Nanobody design against the nucleoid-associated protein YbaB from Roseimaritima

The target is the nucleoid-associated protein YbaB from Roseimaritima, possibly a single domain of it, and the binder is a nanobody. No laboratory test was made: the structures and every effect on binding described here come from computer prediction. Residues are counted straight along each chain, not by an antibody numbering scheme.

Target sequence: MFKFGSIASMMGGLQKLPEAMAEMTEQLRNETFGVSAGDGAVTAVFNGLGDMLSIQFDSQQHADEQLQIWIREVCNQGHVEAKQKFAEAMQGVTNELKLDGLPGMDGALASLTGG

Starting nanobody: QVQLVESGGGLVQAGDSLRLSCAASGRGLVLLGMAWFRQAPGKEREFVAAINLYDGSTYYADSVRGRFTISKDNAKNTVNLRMNSLKSEDTAIYYCAAGLTFRVGLYYLEGEYDYWGQGTQVTVSS

Co-folded model of the target and the binder:
């Protein structure tokens, strides 16, 4: 059972959620990180939303099949890392808005951002 | 894993220019940000300039804006700090720093950088 005070606090936090999510999304868009495979043979840059911003490799040094493997690795690694950054950012939003501990909140917030 | 080597420090006179370089070496990692910090005797280390290695955006402390320019040299895998109109207040050990992530709005914080050089001395005499 929820205490009455907890419900009131949750409603206050939920009213601020759309603006907080928009700010978080813009912060993630402006964050960049890199991934690599094959000791740097393939490198890629992503933003915190998981968009691949660039990919680079030297096709003269490696067979096509090997490059395809490393390209898949950097794509998957970038996606995994972006999901981790999103989760950390979402935890910060829920902490700031006092929304920690609501049943199902993690799933609800993820569905709102697609992330 | 990544090593940063600063060079170009030295003794100059007020009003002179100086160029610092920071060479990054290491394999398997992609650096997204590089910065210069400095520490004068008896003071805390302070932010000087940063560059976003992906898009080339540059950022400066107010005390150096308009006098210092940070840039990257893609051919040499280096970042430079050109310091014009040097003052005695610019005397410090200058450190190169590099990060695996770059976050706009947080680039001035030391904790945002994963790798640090050993520093190069810049001394400006009157």
């Amino acid at each position: 059972m929820f205490k009455f005070g907890s419900i009131a606090s949750m409603m206050g936090g939920l009213q601020k959620l759309p603006e907080a999510m928009a700010e978080m999304t813009e912060q993630l868009r402006n964050e960049t990180f890199g991934v690599s495979a094959g000791d740097g043979a393939v490198t890629a840059v992503f933003n915190g939303l998981g968009d691949m911003l660039s990919i680079q490799f030297d096709s003269q040094q490696h067979a096509d099949e090997q490059l395809q493997i490393w390209i898949r690795e950097v794509c998957n690694q970038g996606h995994v890392e972006a999901k981790q950054k999103f989760a950390e950012a979402m935890q910060g939003v829920t902490n700031e808005l006092k929304l920690d501990g609501l049943p199902g909140m993690d799933g609800a917030l993820a569905s709102l951002t697609g992330g | 894993q990544v090593q940063l080597v600063e060079s170009g420090g030295g003794l100059v006179q007020a009003g002179d220019s100086l160029r610092l370089s920071c060479a990054a070496s290491g394999r398997g990692l992609v650096l997204l940000g590089m910065a210069w910090f400095r520490q004068a005797p008896g003071k805390e280390r302070e932010f000087v300039a940063a560059i976003n290695l992906y898009d080339g955006s540059t950022y400066y402390a107010d005390s150096v804006r308009g006098r210092f320019t940070i840039s990257k040299d893609n051919a040499k895998n280096t970042v430079n700090l050109r310091m014009n109109s040097l003052k005695s207040e610019d005397t410090a050990i200058y450190y190169c720093a590099a990060g695996l992530t770059f976050r706009v709005g947080l680039y001035y914080l030391e904790g945002e950088y994963d790798y640090w050089g050993q520093g190069t001395q810049v001394t400006v005499s009157s």

The first step made three replacements in the starting design: R27→I and V30→L in CDR1, and T101→I in CDR3. Together they were predicted to impair binding severely, so the starting design remained the working design. Before the change, V30 packed against the target's G34 and T43, T101 lay against the target's E31, and R27 only grazed the target's D39. With the replacements, the model settled on no reliable placement of the binder, so there are no new contacts to explain the loss. Leucine is bulkier than valine, which may have been a poor fit beside G34 and T43, but the three changes cannot be separated.

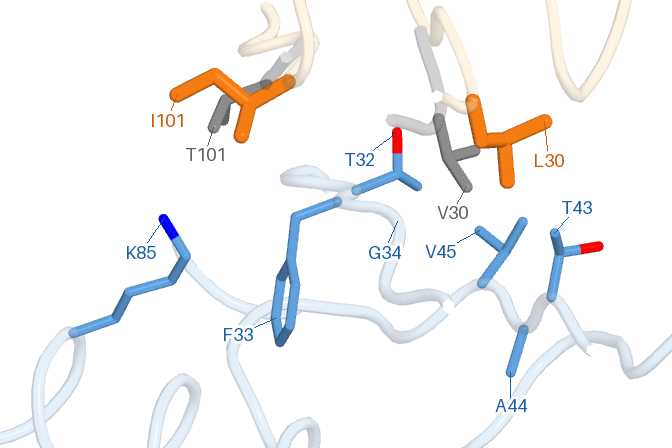
Close-up of V30→L and T101→I, with the old side chains in gray, the new ones in orange and the target's residues, including G34, T43 and K85, in blue. These views use one predicted model apiece and draw its polar contacts as dashes; only those that persist from model to model count as bonds in the text.

The second step changed two neighbors in CDR3, R103→K and V104→Q. Binding was predicted to stay about the same, and the working design was kept. R103 had packed against the target's E31, and K103 did so too. V104 had packed against the target's N30, which Q104 touched only lightly. Lysine keeps arginine's positive charge, which probably explains why it was tolerated opposite the acidic E31.

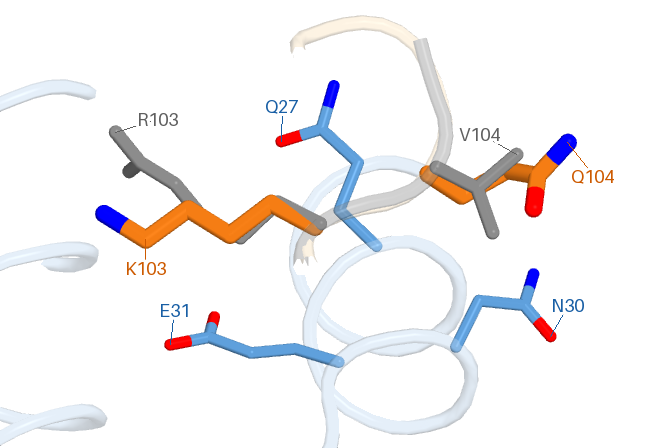
Close-up of R103→K and V104→Q, with the target's Q27, N30 and E31.

In the third step, L32→M in CDR1 was combined with Y54→F in CDR2. The pair was predicted to improve binding and became the working design. M32 covered the same target residues as L32 had: T32, F33 and V45. F54 still packed against the target's V45 and L53, but without the hydroxyl it lost the hydrogen bond that Y54's side chain had made to the backbone of L53. A purely greasy ring may suit V45 and L53 well enough to outweigh that bond, though the step does not show which replacement helped.

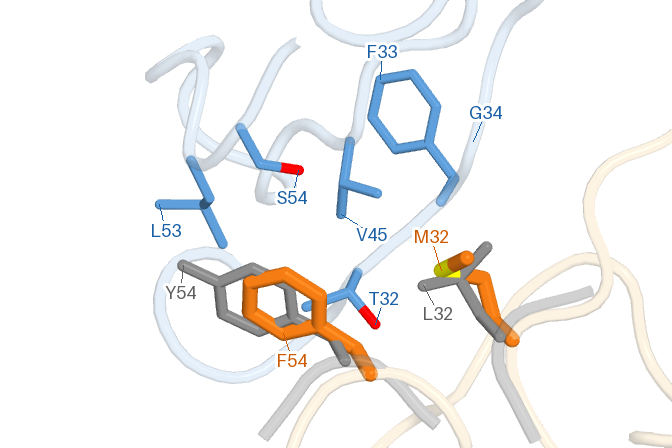
Close-up of L32→M and Y54→F, with target residues including T32, F33, V45 and L53.

The fourth step was a single replacement in CDR3, F102→Y. It was predicted to leave binding about as it was, and the working design did not change. F102 held the target's T32 through a hydrogen bond between the two backbones, and Y102 kept that bond. Since the side chain takes no part in it, an added hydroxyl would be expected to matter little.

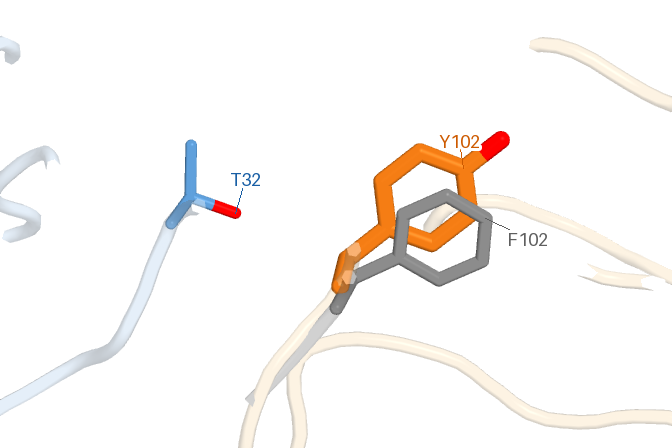
Close-up of F102→Y, with the target's T32.

The fifth step returned to the same position with F102→W. This replacement, made alone, was predicted to improve binding, and it was carried forward. The backbone pairing with the target's T32 was unchanged, while F54 elsewhere in the binder gained a contact with the target's S54. The listed contacts do not fully account for the gain; tryptophan's larger aromatic surface may have contributed.

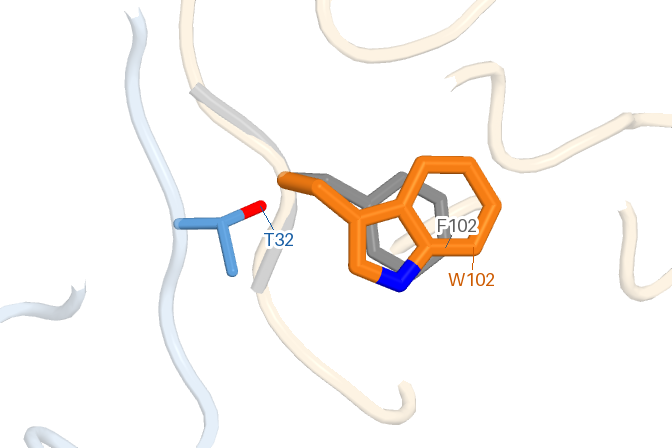
Close-up of F102→W, with the target's T32.

The sixth step brought three replacements: R27→T and G28→N in CDR1, and F54→Q in CDR2. They were predicted to impair binding, and the working design stayed in place. In that design R27 formed a salt bridge with the target's D39, and T27 made no steady contact at all. F54 had packed against the target's V45, L53 and S54, whereas Q54 only brushed V45. N28 kept the backbone hydrogen bond that G28 made to the target's S36, and V104 gained a backbone pairing with N30. A likely reason for the loss is that a polar side chain at 54 is a poor match for a greasy patch, but the missing charge pair at 27 may count as well.

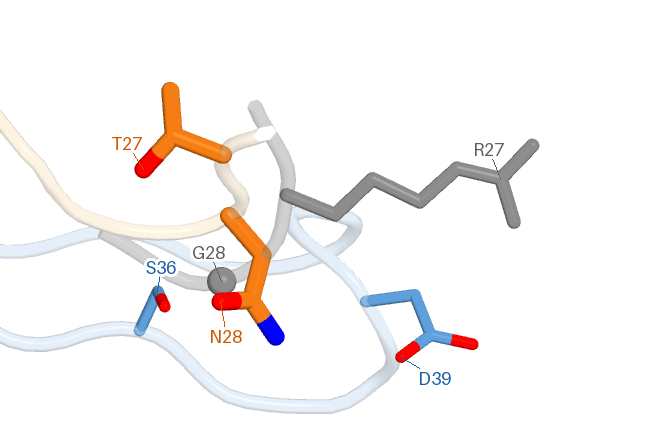
Close-up of R27→T and G28→N, with the target's S36 and D39.

The seventh step paired G28→F in CDR1 with T101→V in CDR3. Predicted binding was essentially unchanged, and neither replacement was kept. F28 packed against the target's D39 but gave up the backbone hydrogen bond to S36. V101 still lay against the target's E31 but could not make the hydrogen bond that T101 had formed with K85. The new aromatic contact may have offset these losses.

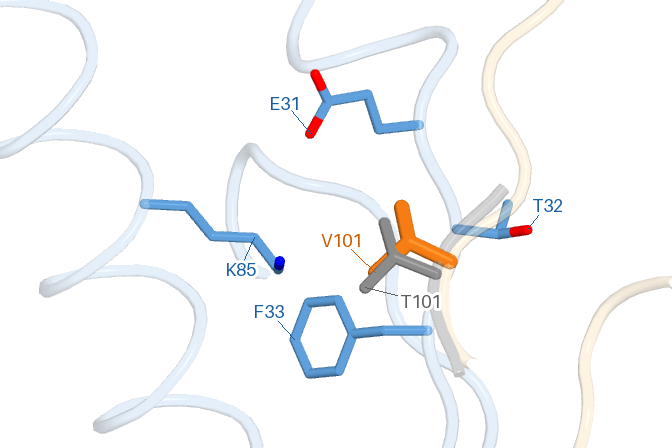
Close-up of T101→V, with the target's E31, T32, F33 and K85.

The eighth step combined V30→A in CDR1 with L100→F in CDR3. Binding was predicted to be severely impaired, and the working design was retained. V30 had packed against the target's G34 and T43, while L100 had only skimmed T32, F33 and G34. No dependable placement came out for the variant, so its contacts cannot explain the result. Alanine is smaller than valine and may have left V30's site underfilled, but the bulkier F100 could equally be at fault.

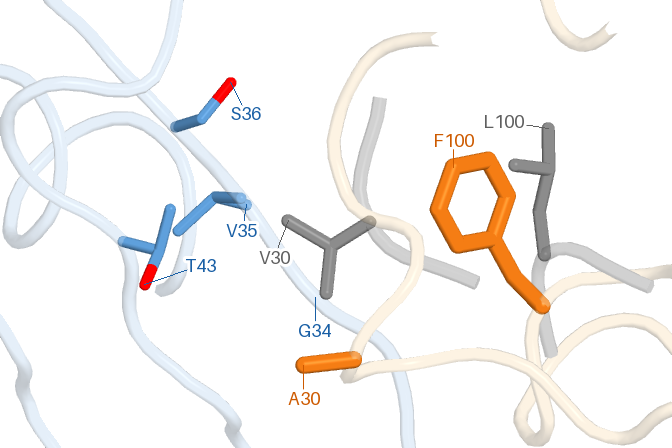
Close-up of V30→A and L100→F, with the variant laid onto the earlier design's pose beside the target's G34, V35, S36 and T43.

The ninth step tried G28→F in CDR1 again, this time with L106→R in CDR3. The pair was predicted to make no real difference, and the working design stood. F28 packed against the target's S36, D39, G40 and T43, in exchange for G28's backbone hydrogen bond to S36. Position 106 had no steady contact with the target before or after. Here too, broader aromatic contact may simply have balanced the lost bond.

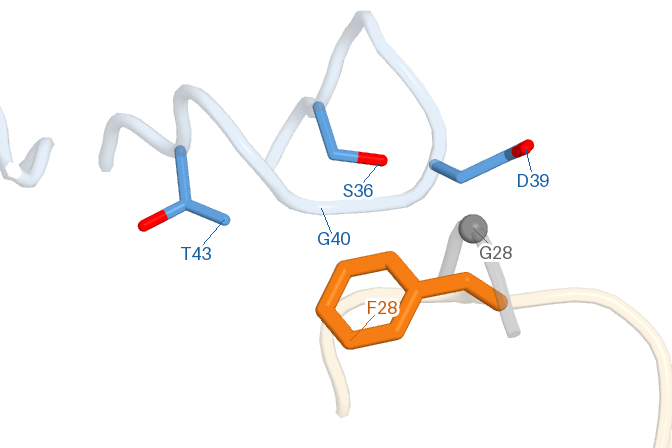
Close-up of G28→F, with the target's S36, D39, G40 and T43.

The tenth step was one replacement in CDR1, L29→E. Binding was predicted to hold at about the same level, and the working design was left alone. Both L29 and E29 merely grazed the target's S36. With so little contact to lose, even a change from greasy to negatively charged would be expected to have little effect.

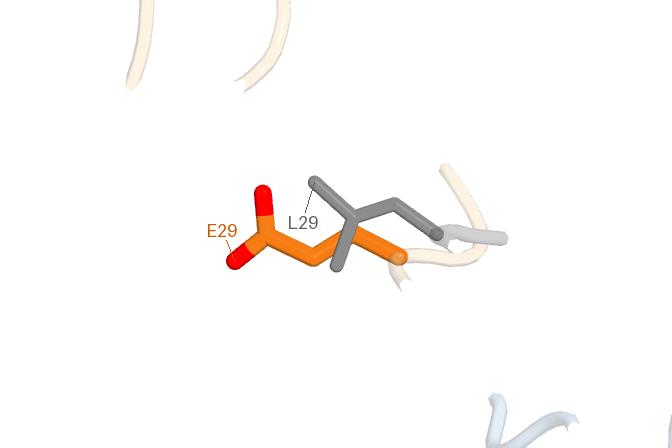
Close-up of L29→E, where no target residue is close enough to be drawn.

The eleventh step joined V30→I in CDR1 to R103→G in CDR3. Together they were predicted to impair binding severely, and the working design was kept. I30 held on to the target's G34 and T43 and added V35, but G28 lost its backbone hydrogen bond to S36. R103 had packed against the target's E31, and G103 only grazed E31 and N30. Glycine has no side chain to offer E31 a positive charge, a plausible cause, although I30 may have added to the damage.

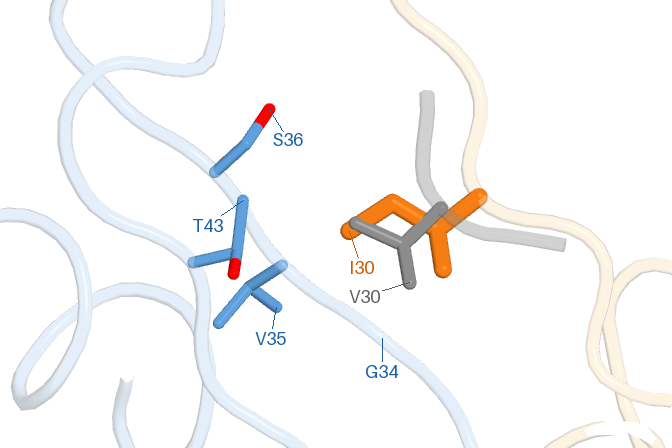
Close-up of V30→I, with the target's G34, V35, S36 and T43.

The twelfth step made three replacements: G28→F in CDR1, with V104→P and L106→R in CDR3. They were predicted to improve binding, and all three entered the working design. F28 packed against the target's S36, G40 and T43, replacing the backbone hydrogen bond to S36. P104 packed against the target's N30 as V104 had, and R106 again made no steady contact. F54's contact with S54 and T101's with E31 disappeared. Because F28 and R106 without P104 had made no real difference, proline's stiffness may have helped, perhaps only in this company.

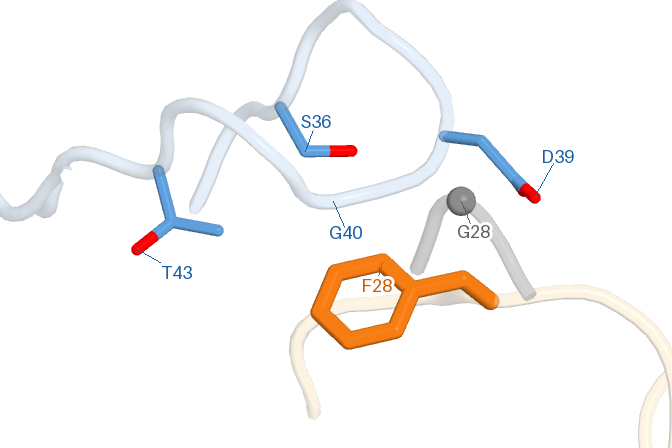
Close-up of G28→F, with the target's S36, D39, G40 and T43.

The thirteenth step changed F28→Y and V30→L in CDR1 and R103→S in CDR3. The combination was predicted to impair binding severely, so the working design was unaltered. Y28 packed against the target's D39 instead of S36, G40 and T43, and L30 kept G34 but lost T43. R103 had formed a salt bridge with the target's E31 despite lying near the like-charged K85; S103 offered E31 only a hydrogen bond, while T101 regained its contact with E31. Losing the positive charge at 103 is one likely reason among three changes.

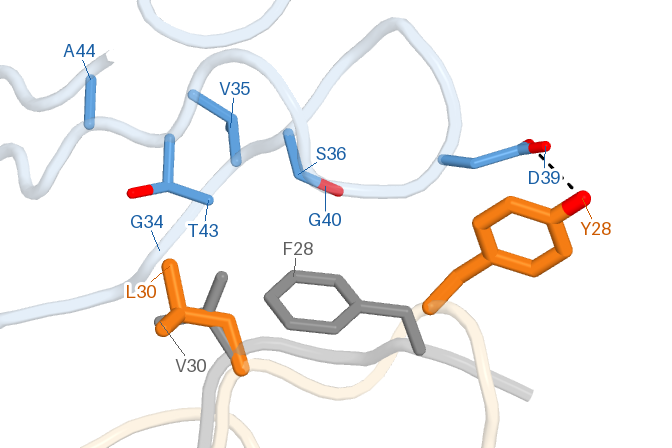
Close-up of F28→Y and V30→L, with target residues including G34, S36, D39, G40 and T43.

The fourteenth step combined F28→T in CDR1 with W102→F and P104→K in CDR3. Binding was predicted to be severely impaired, and the working design was kept. It had F28 against the target's S36, G40 and T43, W102 paired through its backbone with T32, and P104 against N30. The model gave the variant no trustworthy placement, so the contacts do not explain the result. Threonine's loss of aromatic surface at 28 is one possible factor.

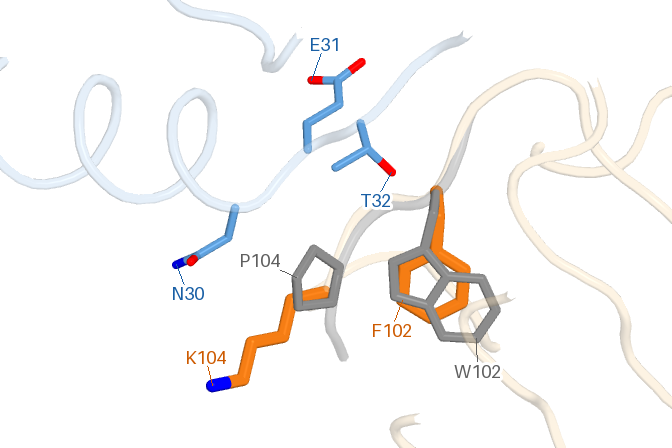
Close-up of W102→F and P104→K, with the target's N30, E31 and T32.

The fifteenth step was a lone replacement in CDR1, G33→L. It was predicted to leave binding nearly unchanged, and the working design stayed as it was. Neither G33 nor L33 had a steady contact with the target, which probably explains the small effect.

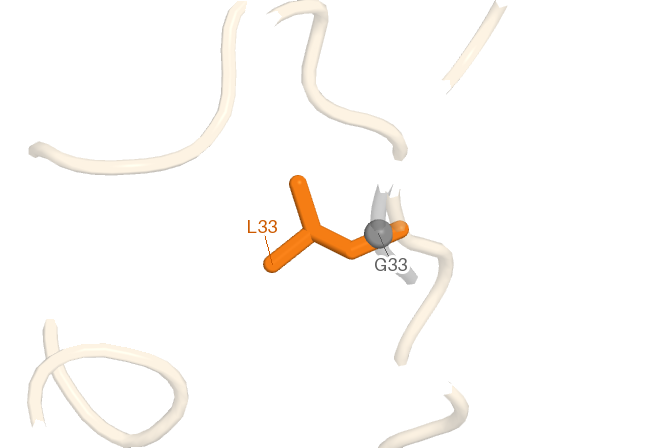
Close-up of G33→L, where no target residue is close enough to be drawn.

The sixteenth step put together V30→L and M32→N in CDR1 with W102→H in CDR3. The trio was predicted to impair binding severely, and the working design was retained. There, V30 packed against the target's G34 and T43, M32 against T32, F33 and V45, and W102 held T32 by its backbone. Again no reliable placement emerged to show what failed. Asparagine's polar side chain is an unlikely partner for F33 and V45, but its share of the loss is unknown.

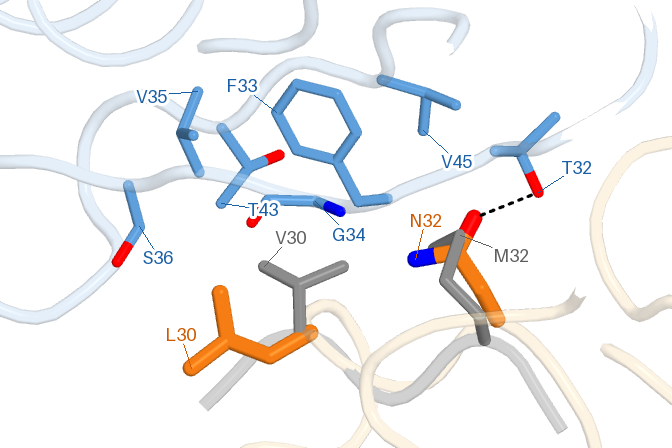
Close-up of V30→L and M32→N, with target residues including T32, F33, G34, T43 and V45.

The seventeenth step replaced M32→L in CDR1, F54→Y in CDR2 and T101→E in CDR3. It was predicted to impair binding, and the replacements were dropped. L32 kept the target's T32 and F33 but lost V45, while Y54 still packed against V45 and L53. E101 exchanged T101's hydrogen bond to the target's K85 for a salt bridge, yet R103's salt bridge with E31 was lost. A new negative charge near E31 may have disturbed that pairing.

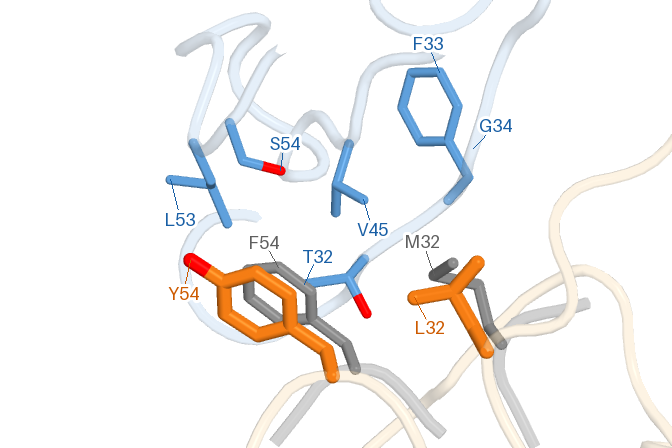
Close-up of M32→L and F54→Y, with target residues including T32, F33, V45 and L53.

The working design from the twelfth step was therefore the final one, and the best of the series. It was predicted to bind far better than the starting design, with moderate confidence in the modelled interface.

Final nanobody: QVQLVESGGGLVQAGDSLRLSCAASGRFLVLMGMAWFRQAPGKEREFVAAINLFDGSTYYADSVRGRFTISKDNAKNTVNLRMNSLKSEDTAIYYCAAGLTWRPGRYYLEGEYDYWGQGTQVTVSS

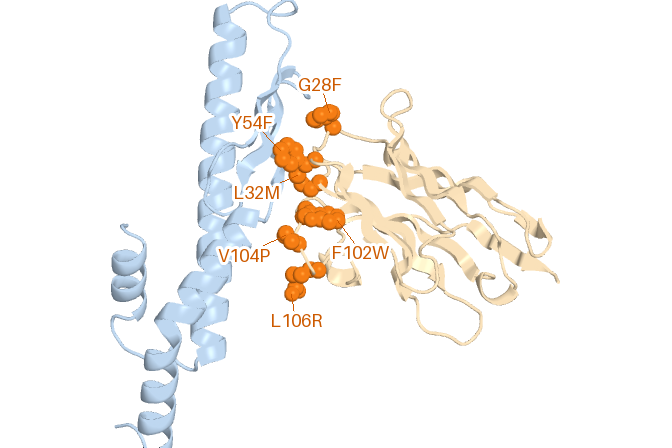
The whole final complex, with the target in pale blue, the binder in pale orange and the side chains that differ from the start as orange spheres.

For this target, the predictions favor greasy side chains at the center of the interface: M32 against the target's T32, F33 and V45, and F54 against V45 and L53. Polar N32 and Q54 appeared only in weaker combinations. Valine is the safest choice at 30, beside G34 and T43, since every set containing alanine, leucine or isoleucine there fared far worse, though none was tested alone. Tryptophan is favored at 102, the clearest single gain, while the backbone there pairs with T32. Position 103 should carry a positive charge for E31: lysine was tolerated, whereas glycine and serine came with large losses. Phenylalanine at 28 and proline at 104 are favored together, while F28 without P104 brought no clear gain. At 101, threonine can bond to K85, but valine was tolerated, and a negative charge there is best avoided so close to E31. Positions 29 and 33 seem to matter little, so effort is better spent elsewhere.